The binder covers a largely helical face of the regulatory protein RecX from Actinomycetota, together with the loop at the end of the sequence shown, which may be only one domain of the protein. This surface mixes aromatic and aliphatic side chains with charged ones. The binder is a 115-residue nanobody (VHH).

Target sequence: MLTHLKARGVEDQVANATIFRLQEAGLVNDLEFAKAWTESRHNHKKISKRVIATELRQKGVEQEQILEALETIDDGAEYQSAFSLAMKKYATMSRLESDVQIRRIQSLLQRKGFAFPVITQVIRDLGIGTEFND

Starting nanobody: QVQLVESGGALVQPGGSLRLSCAASGFTISDKLLRWYRQAPGKEREWVAGMSTTRGTKSYEDSVKGRFTISRDDARNTVYLQMNSLKPEDTAVYYCNVPRGREYWGQGTQVTVSS

Predicted structure:
């Protein structure tokens, strides 16, 4: 059912609201809800595991089910999400100084809940402020 | 001298495919962030695709996801953009770019998608 909603091209906001209403009506169990919420938030909004966990807890999901749902996002997928957000942001800032570019990217990724090691690696992989040594 | 030279642009019909190349000289691309941009007539230059050299991570603008693929050949010091299922909206001059210290740009290659 939840996969069906996404397959029918339902907008992210509508899909999220529908997922929540199904859980409230008892049509999906908490684990199914948590997995669907996690997929929607991570794949569409690039929200980190940490923020998704907070959202699920606020909606009454127990910690064990939260952890199981979040295991569907491996470390590579989380890095990929952070990198994609950062690359898109960096592309809009070509006229800014490197330190400003770094700070704005850090702020974006911090607001999305990514951990400091992930943020640091993303900035390193973008190469902001480094000179060529060729 | 650092130089980027794009090639492979052509006139193609909707639904067609093209492969763009960007040959780099004066530096090695293997440890650089690599990007493709495009600029349609009367529009601002927009980012299309990027690739990290550290992990090979690729990222795309939403309208080209699933249709375009960035890649590289370190032995030829060349970056590629494979463009499939081309649409009239993809008509633009395409540029490759390396944004370390100074930004380096090529002169661009024209892609035209038209019946």
């Amino acid at each position: 059912m939840l996969t069906h909603l996404k397959a029918r091209g339902v907008e992210d906001q509508v899909a999220n609201a529908t997922i929540f209403r199904l859980q409230e009506a008892g049509l999906v169990n908490d684990l199914e809800f948590a997995k669907a919420w996690t997929e929607s938030r991570h794949n569409h909004k690039k929200i980190s595991k940490r923020v998704i966990a907070t959202e699920l807890r606020q909606k009454g999901v127990e910690q064990e089910q939260i952890l199981e749902a979040l295991e569907t996002i491996d470390d590579g997928a989380e890095y990929q999400s952070a990198f994609s957000l950062a690359m898109k942001k960096y592309a809009t800032m070509s006229r800014l100084e490197s330190d400003v570019q770094i700070r704005r990217i850090q702020s974006l990724l911090q607001r999305k809940g990514f951990a400091f090691p992930v943020i640091t690696q993303v900035i390193r992989d973008l190469g902001i402020g480094t000179e060529f040594n060729d | 001298q650092v130089q980027l030279v794009e090639s492979g642009g052509a006139l193609v019909q909707p639904g067609g495919s093209l492969r763009l190349s960007c040959a780099a000289s004066g530096f090695t691309i293997s440890d650089k962030l690599l990007r493709w941009y495009r600029q349609a007539p009367g529009k601002e230059r927009e980012w299309v695709a990027g690739m990290s050299t550290t992990r090979g991570t690729k990222s795309y603008e939403d309208s080209v996801k699933g249709r375009f693929t960035i890649s590289r050949d370190d032995a030829r010091n060349t970056v590629y953009l494979q463009m499939n299922s081309l649409k009239p909206e993809d008509t633009a001059v395409y540029y490759c770019n390396v944004p370390r210290g100074r930004e380096y740009w090529g002169q661009g290659t024209q892609v035209t998608v038209s019946s």

Residues are numbered sequentially along each chain, not by an antibody scheme, and all mutations are in the binder. Every structure and outcome here comes from computation, not from experiment.

In the starting model, the binder's CDR2 lies along target Tyr79, Phe83 and Ser84. Binder Leu33, Arg35 and Trp47 surround target Met87, while CDR1 and CDR3 meet at target Phe132.

## Candidate 1: Ser30Arg + Pro99Val

Ser30 in CDR1 has no steady contact with the target. Pro99 in CDR3 rests on target Tyr90 and hydrogen-bonds to it through the backbone. With Ser30Arg + Pro99Val, recognition of the target is predicted to improve, and this candidate becomes the running best.

Arg30 also makes no steady contact, and Val99 only grazes Tyr90. Binder Asp31 moves onto target Phe132 as Val98 and Tyr104 leave it. These contacts do not explain the gain, though removing proline may let CDR3 settle differently.

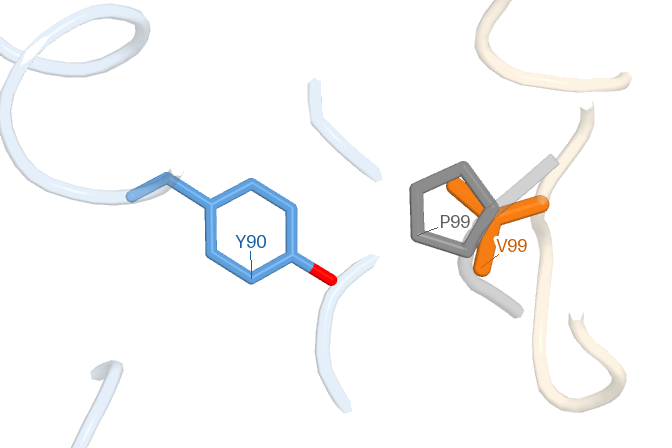
Pro99Val beside target Tyr90, with the old side chain in gray, the new one in orange and the target in blue. Throughout, dashed lines are the polar contacts of just the one model drawn; the discussion ignores those that don't recur across predictions.

## Candidate 2: Lys32Tyr + Arg35Asn

In CDR1, Lys32 lies against target Phe132 and forms a salt bridge with Asp134, while Arg35 contacts target Met87. Benchmarked against the running best, the Lys32Tyr + Arg35Asn variant ranks far lower for predicted binding.

The model cannot place this binder reliably. Two long, positively charged side chains disappear together, so either loss could be responsible.

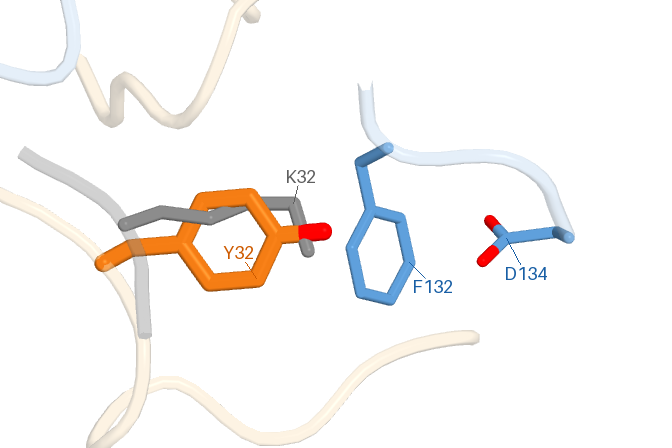
Lys32Tyr with target Phe132 and Asp134.

## Candidate 3: Gly50Ser

Gly50 in CDR2 makes only glancing contact with target Met87. Gly50Ser leaves the binder's modelled hold on the target much looser than that of the running best.

No dependable binding arrangement emerges. Glycine probably leaves room for Met87, and even a small polar side chain may crowd this nonpolar spot.

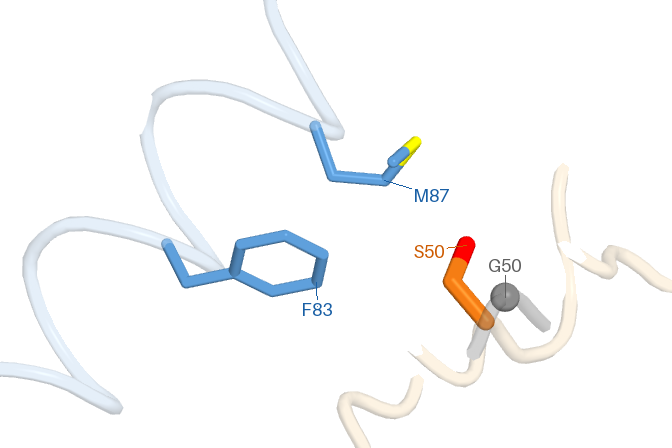
Gly50Ser near target Phe83 and Met87.

## Candidate 4: Arg55Gln + Glu103His

Arg55 in CDR2 lies along target Tyr79, Gln121 and Asp125, forming a salt bridge with the aspartate. Glu103 in CDR3 has no lasting contact. Should Arg55Gln + Glu103His be made, recognition is expected to deteriorate sharply.

The binder's position becomes uncertain. Both mutations remove a charge, but this pair cannot show whether charge or shape matters, or at which position.

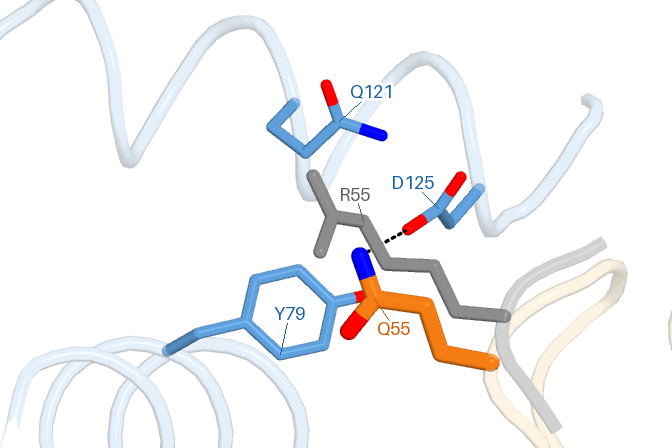
Arg55Gln with target Tyr79, Gln121 and Asp125.

## Candidate 5: Ser52Pro

Ser52 in CDR2 sits against target Phe83 and Asp125. The Ser52Pro variant ranks far below the running best for computed binding.

The model finds no convincing placement. Proline removes the hydroxyl and the backbone NH and adds a rigid ring, which probably fits poorly where the loop approaches the target so closely.

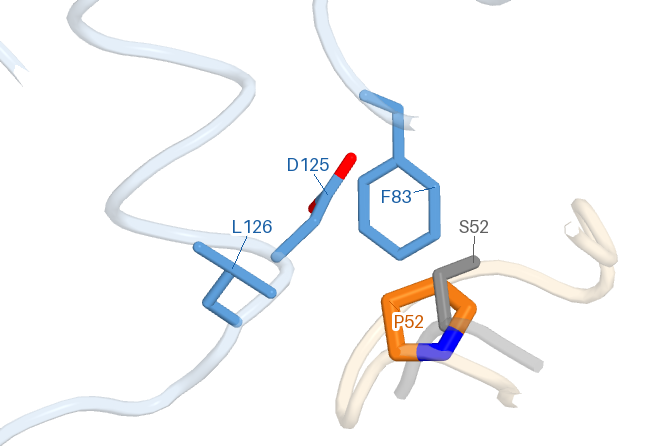
Ser52Pro among target Phe83, Asp125 and Leu126.

## Candidate 6: Thr28His + Lys32Leu

In CDR1, Thr28 brushes target Asp134, while Lys32 pairs with that aspartate and contacts target Phe132. Thr28His + Lys32Leu leaves the predicted hold about as it was, and the running best is retained.

His28 makes no steady contact. Leu32 still meets Phe132, and binder Arg100 takes over the salt bridge to Asp134. Binder Glu103 gains a hydrogen bond to target Ser94, while Phe27 and Asp31 lose contacts. The exchanges appear to balance, suggesting that the charge partner for Asp134 need not come from position 32.

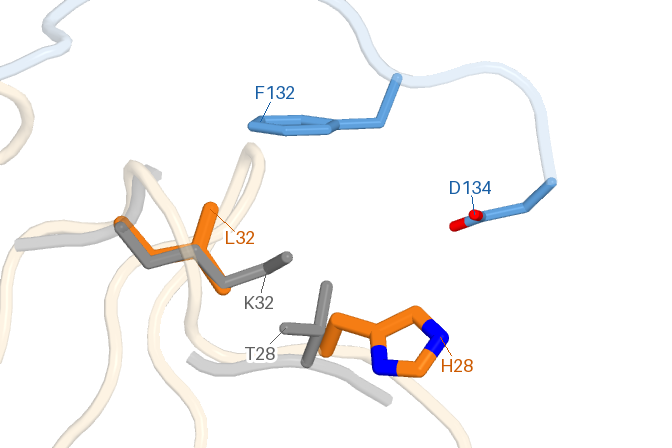
Lys32Leu and Thr28His with target Phe132 and Asp134.

## Candidate 7: Arg55Tyr

Arg55, with its contacts to target Tyr79 and Gln121 and its salt bridge to Asp125, is now mutated alone. With Arg55Tyr, recognition is predicted to deteriorate markedly.

No reliable complex results. A stiff aromatic ring may be hard to accommodate where the flexible arginine lay, and it offers no charge pairing in return.

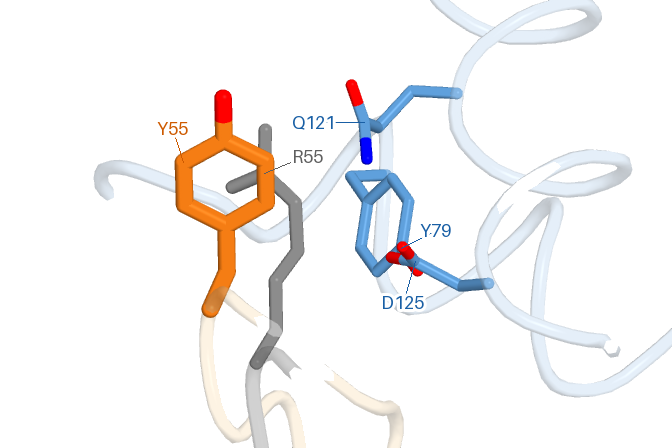
Arg55Tyr with target Tyr79, Gln121 and Asp125.

## Candidate 8: Thr57Trp

Thr57 in CDR2 rests on the rings of target Tyr79 and Phe83. Against the running best, the Thr57Trp variant ranks higher for predicted binding, and it is carried forward.

Trp57 keeps both contacts and extends to target Gly76 and Gln80. Binder Arg55 leaves Tyr79, while framework Tyr37 reaches target Ala91 and hydrogen-bonds to its backbone. The broad indole ring probably covers this aromatic stretch of helix more completely than threonine can.

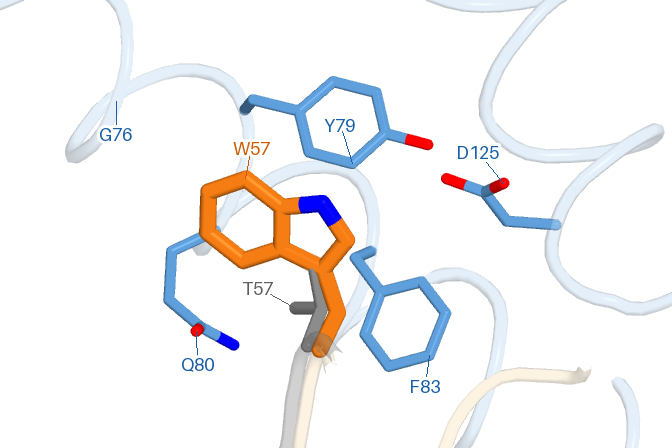
Thr57Trp with target Gly76, Tyr79, Gln80 and Phe83.

## Candidate 9: Arg35Leu + Gly101Pro + Tyr104Asp

Arg35 contacts target Met87. In CDR3, Gly101 shares a backbone hydrogen bond with target Thr130, and Tyr104 grazes target Asp134. Arg35Leu + Gly101Pro + Tyr104Asp leaves the computed hold much looser than that of the running best.

Leu35 reaches both Met87 and target Tyr90, but Pro101 and Asp104 make no steady contacts, and binder Lys32 loses its salt bridge to Asp134. Proline may distort CDR3, and the new aspartate may be repelled by Asp134, although no single mutation can be blamed.

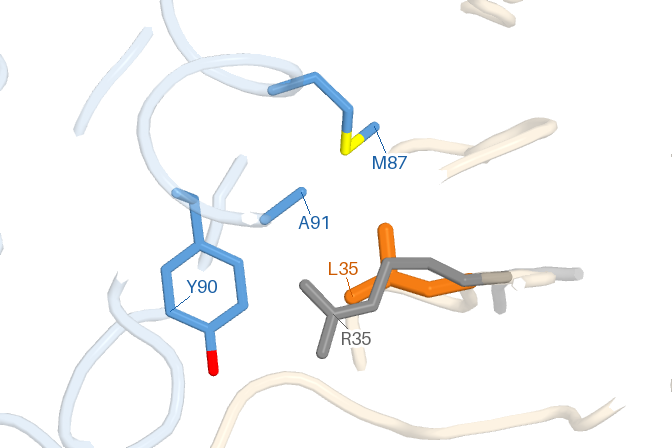
Arg35Leu with target Met87, Tyr90 and Ala91.

## Candidate 10: Asp31Gly + Leu33Val + Lys58Thr

In CDR1, Asp31 touches target Phe132, and Leu33 nestles among target Met87, Tyr90 and Leu126. The backbone of Lys58 in CDR2 hydrogen-bonds to target Gln80. Should Asp31Gly + Leu33Val + Lys58Thr be made, recognition is expected to fall well below that of the running best.

The binder shifts on the target. Gly31 loses contact, Val33 meets Phe83, Met87 and Asp125, and Thr58 only skims Gln80 and Phe83. The bonds from binder Lys32 to Asp134 and from Tyr37 to Ala91 also break, so the cost may lie in the displacement as a whole.

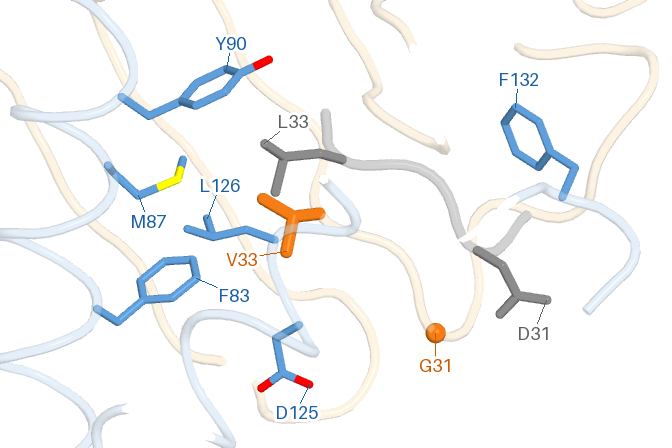
Leu33Val and Asp31Gly with target Phe83, Met87, Tyr90, Asp125, Leu126 and Phe132.

## Candidate 11: Leu33Val + Lys58Thr

This candidate keeps Asp31 but again changes Leu33, from the target's Met87, Tyr90 and Leu126 patch, and Lys58, bonded to target Gln80. The Leu33Val + Lys58Thr variant ranks far lower than the running best for modelled binding.

Its placement is uncertain, so Asp31Gly is not needed for a large loss. Threonine might disturb the backbone at position 58, but the two mutations are not separated.

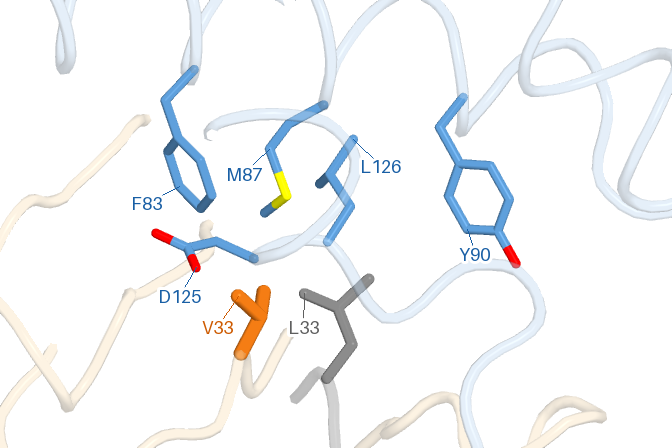
Leu33Val with target Phe83, Met87, Tyr90, Asp125 and Leu126.

## Candidate 12: Phe27Glu + Gly101Asn

Phe27 in CDR1 lies against target Asp134, and Gly101 makes its backbone bond to target Thr130. Phe27Glu + Gly101Asn leaves the predicted hold far looser than that of the running best.

The model settles on no trustworthy arrangement. Glutamate would bring negative charge toward Asp134, and asparagine could restrict the CDR3 backbone. Either might account for the loss.

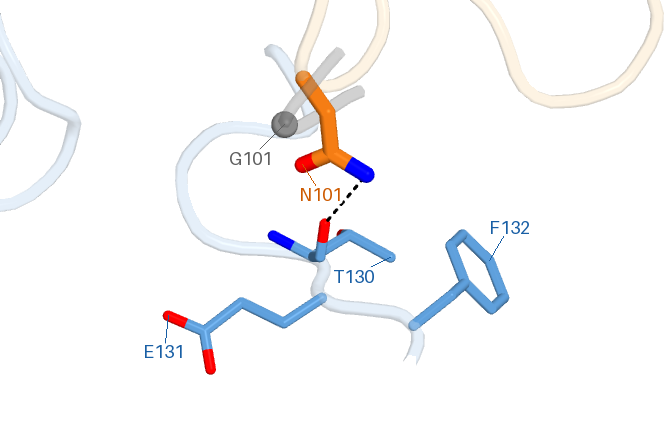
Gly101Asn near target Thr130, Glu131 and Phe132.

## Candidate 13: Asp31Gly + Leu33Val

Lys58 now stays, while Asp31 on target Phe132 and Leu33 in the nonpolar patch are changed. With Asp31Gly + Leu33Val, recognition is predicted to deteriorate greatly relative to the running best.

Gly31 has no steady contact. Val33 meets target Phe83, Met87, Asp125 and Leu126 but not Tyr90. Binder Tyr37 leaves target Ala91, and binder Lys65 approaches the like-charged target Lys88. Glycine may loosen CDR1 and change how valine sits, though neither mutation is tested alone.

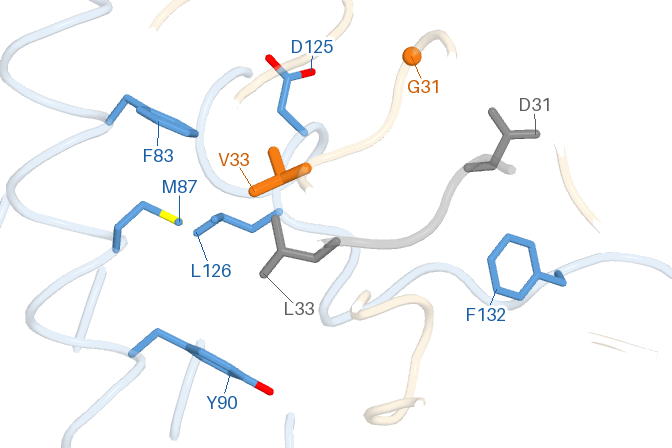
Leu33Val and Asp31Gly with target Phe83, Met87, Tyr90, Asp125, Leu126 and Phe132.

## Candidate 14: Thr28Ile + Leu33Val + Arg55Gly

Thr28 grazes target Asp134, Leu33 contacts target Met87, Tyr90 and Leu126, and Arg55 touches target Gln121 and pairs with Asp125. Benchmarked against the running best, the Thr28Ile + Leu33Val + Arg55Gly variant ranks higher for predicted binding and takes its place.

Ile28 still only grazes Asp134, Val33 keeps all of leucine's partners, and Gly55 makes no steady contact. Binder Arg35 gains target Ala91, Val99 settles on Tyr90 and Glu103 hydrogen-bonds to target Ser94, while Gly101 loses its bond to Thr130.

Valine is therefore acceptable in this setting, and the salt bridge to Asp125 is dispensable. Glycine may give CDR2 a freedom that glutamine and tyrosine do not, particularly now that Trp57 covers Tyr79. The gain can be credited only to the combination.

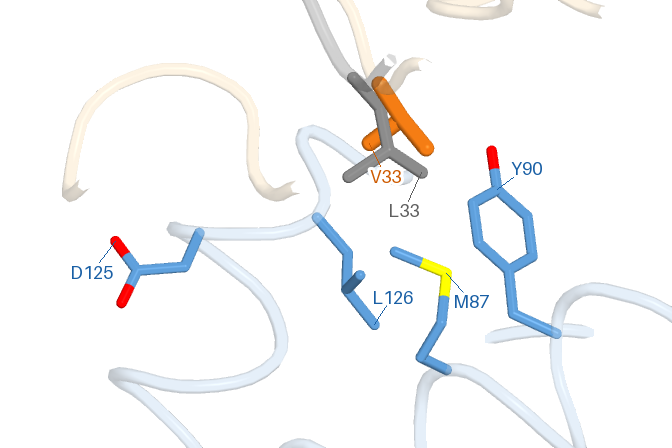
Leu33Val with target Met87, Tyr90, Asp125 and Leu126.

## Candidate 15: Lys32Phe + Val33Gln

Lys32 forms its salt bridge with target Asp134, and Val33 sits among target Met87, Tyr90 and Leu126. Lys32Phe + Val33Gln leaves the modelled hold much looser than that of the running best.

The binder cannot be positioned with confidence. Burying a polar amide in the nonpolar patch is a plausible cause. An aromatic ring at position 32 may also contribute, since tyrosine there likewise accompanied a large loss.

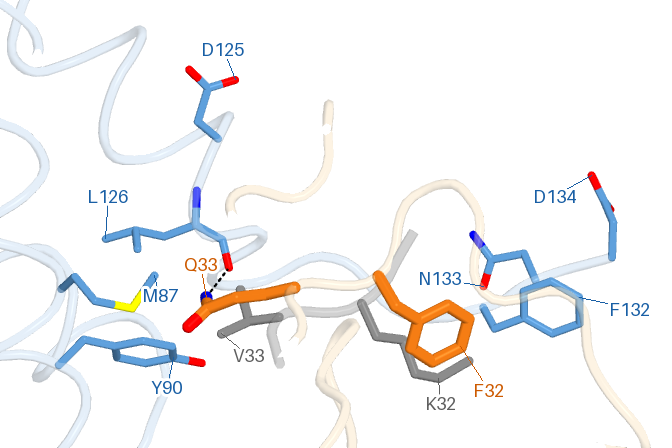
Val33Gln and Lys32Phe with target Met87, Tyr90, Leu126, Phe132 and Asp134.

## Candidate 16: Ser52Thr

Ser52 still lies against target Phe83 and Asp125. Should Ser52Thr be made, recognition is expected to deteriorate steeply from the running best.

No reliable placement is found, although threonine keeps the hydroxyl and adds only a methyl group. Together with the proline result, this suggests that the site has little room for anything larger than serine.

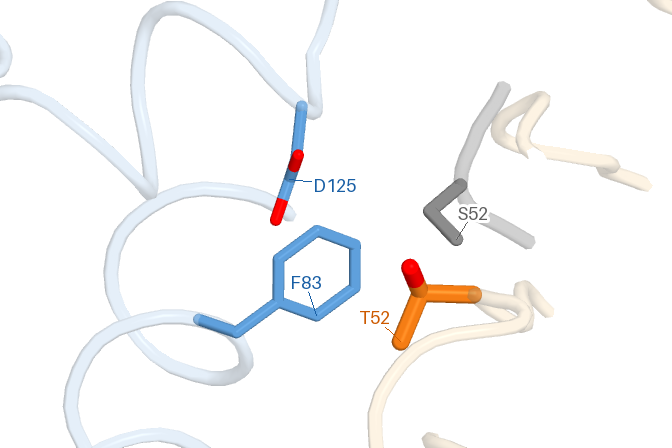
Ser52Thr with target Phe83 and Asp125.

## Candidate 17: Arg30Ser + Arg35Leu

Arg30 has no steady contact, while Arg35 touches target Met87 and Ala91. The Arg30Ser + Arg35Leu variant ranks far below the running best for computed binding.

Ser30 makes no steady contact either, and Leu35 meets Met87 and Tyr90. Binder Val33 loses Tyr90, Asp31 leaves target Phe132, and Thr53 loses a hydrogen bond to the backbone of target Asp125. Leucine may compete with Val33 for Tyr90, or Arg30 may support CDR1 indirectly.

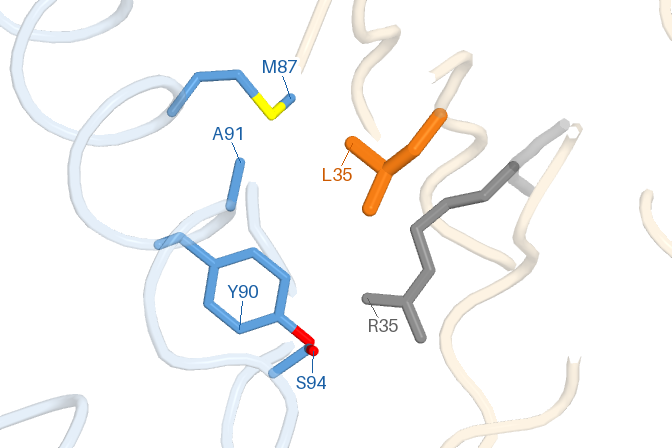
Arg35Leu with target Met87, Tyr90, Ala91 and Ser94.

## The resulting design

Candidate 14 is the best overall, carrying Thr28Ile, Ser30Arg, Leu33Val, Arg55Gly, Thr57Trp and Pro99Val. Its predicted binding is far better than that of the starting nanobody, although the modelled interface is only moderately confident.

Final nanobody: QVQLVESGGALVQPGGSLRLSCAASGFIIRDKVLRWYRQAPGKEREWVAGMSTTGGWKSYEDSVKGRFTISRDDARNTVYLQMNSLKPEDTAVYYCNVVRGREYWGQGTQVTVSS

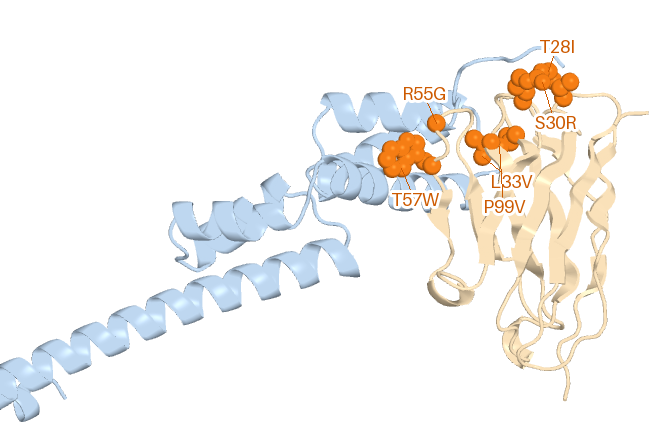
The whole final complex, with the target in pale blue, the binder in pale orange and the side chains that differ from the start as orange spheres.

## What the target wants from a binder

The predictions favor broad coverage of the target helix from Tyr79 to Ala91. The clearest gain is tryptophan at binder position 57, over target Tyr79, Gln80 and Phe83. An aliphatic residue at 33, leucine or valine depending on its surroundings, suits target Met87, Tyr90 and Leu126. Binder Arg35, Tyr37, Trp47, Ser59 and Val99 complete this face, and Thr53 bonds to the backbone of target Asp125. At the target's terminal loop, binder Asp31 and Arg100 cover Phe132, and Lys32 supplies a positive partner for Asp134, a role Arg100 can also fill.

The predictions also favor small residues in CDR2: glycine at 50, serine at 52 and, in the final combination, glycine at 55. Single mutations argue against enlarging 50 or 52 and against tyrosine at 55. Other warnings are less certain because they come from combined mutations. These argue against replacing Asp31, Arg35, Lys58 or Gly101, and against an aromatic residue at 32, a polar one at 33, or acidic side chains near target Asp134.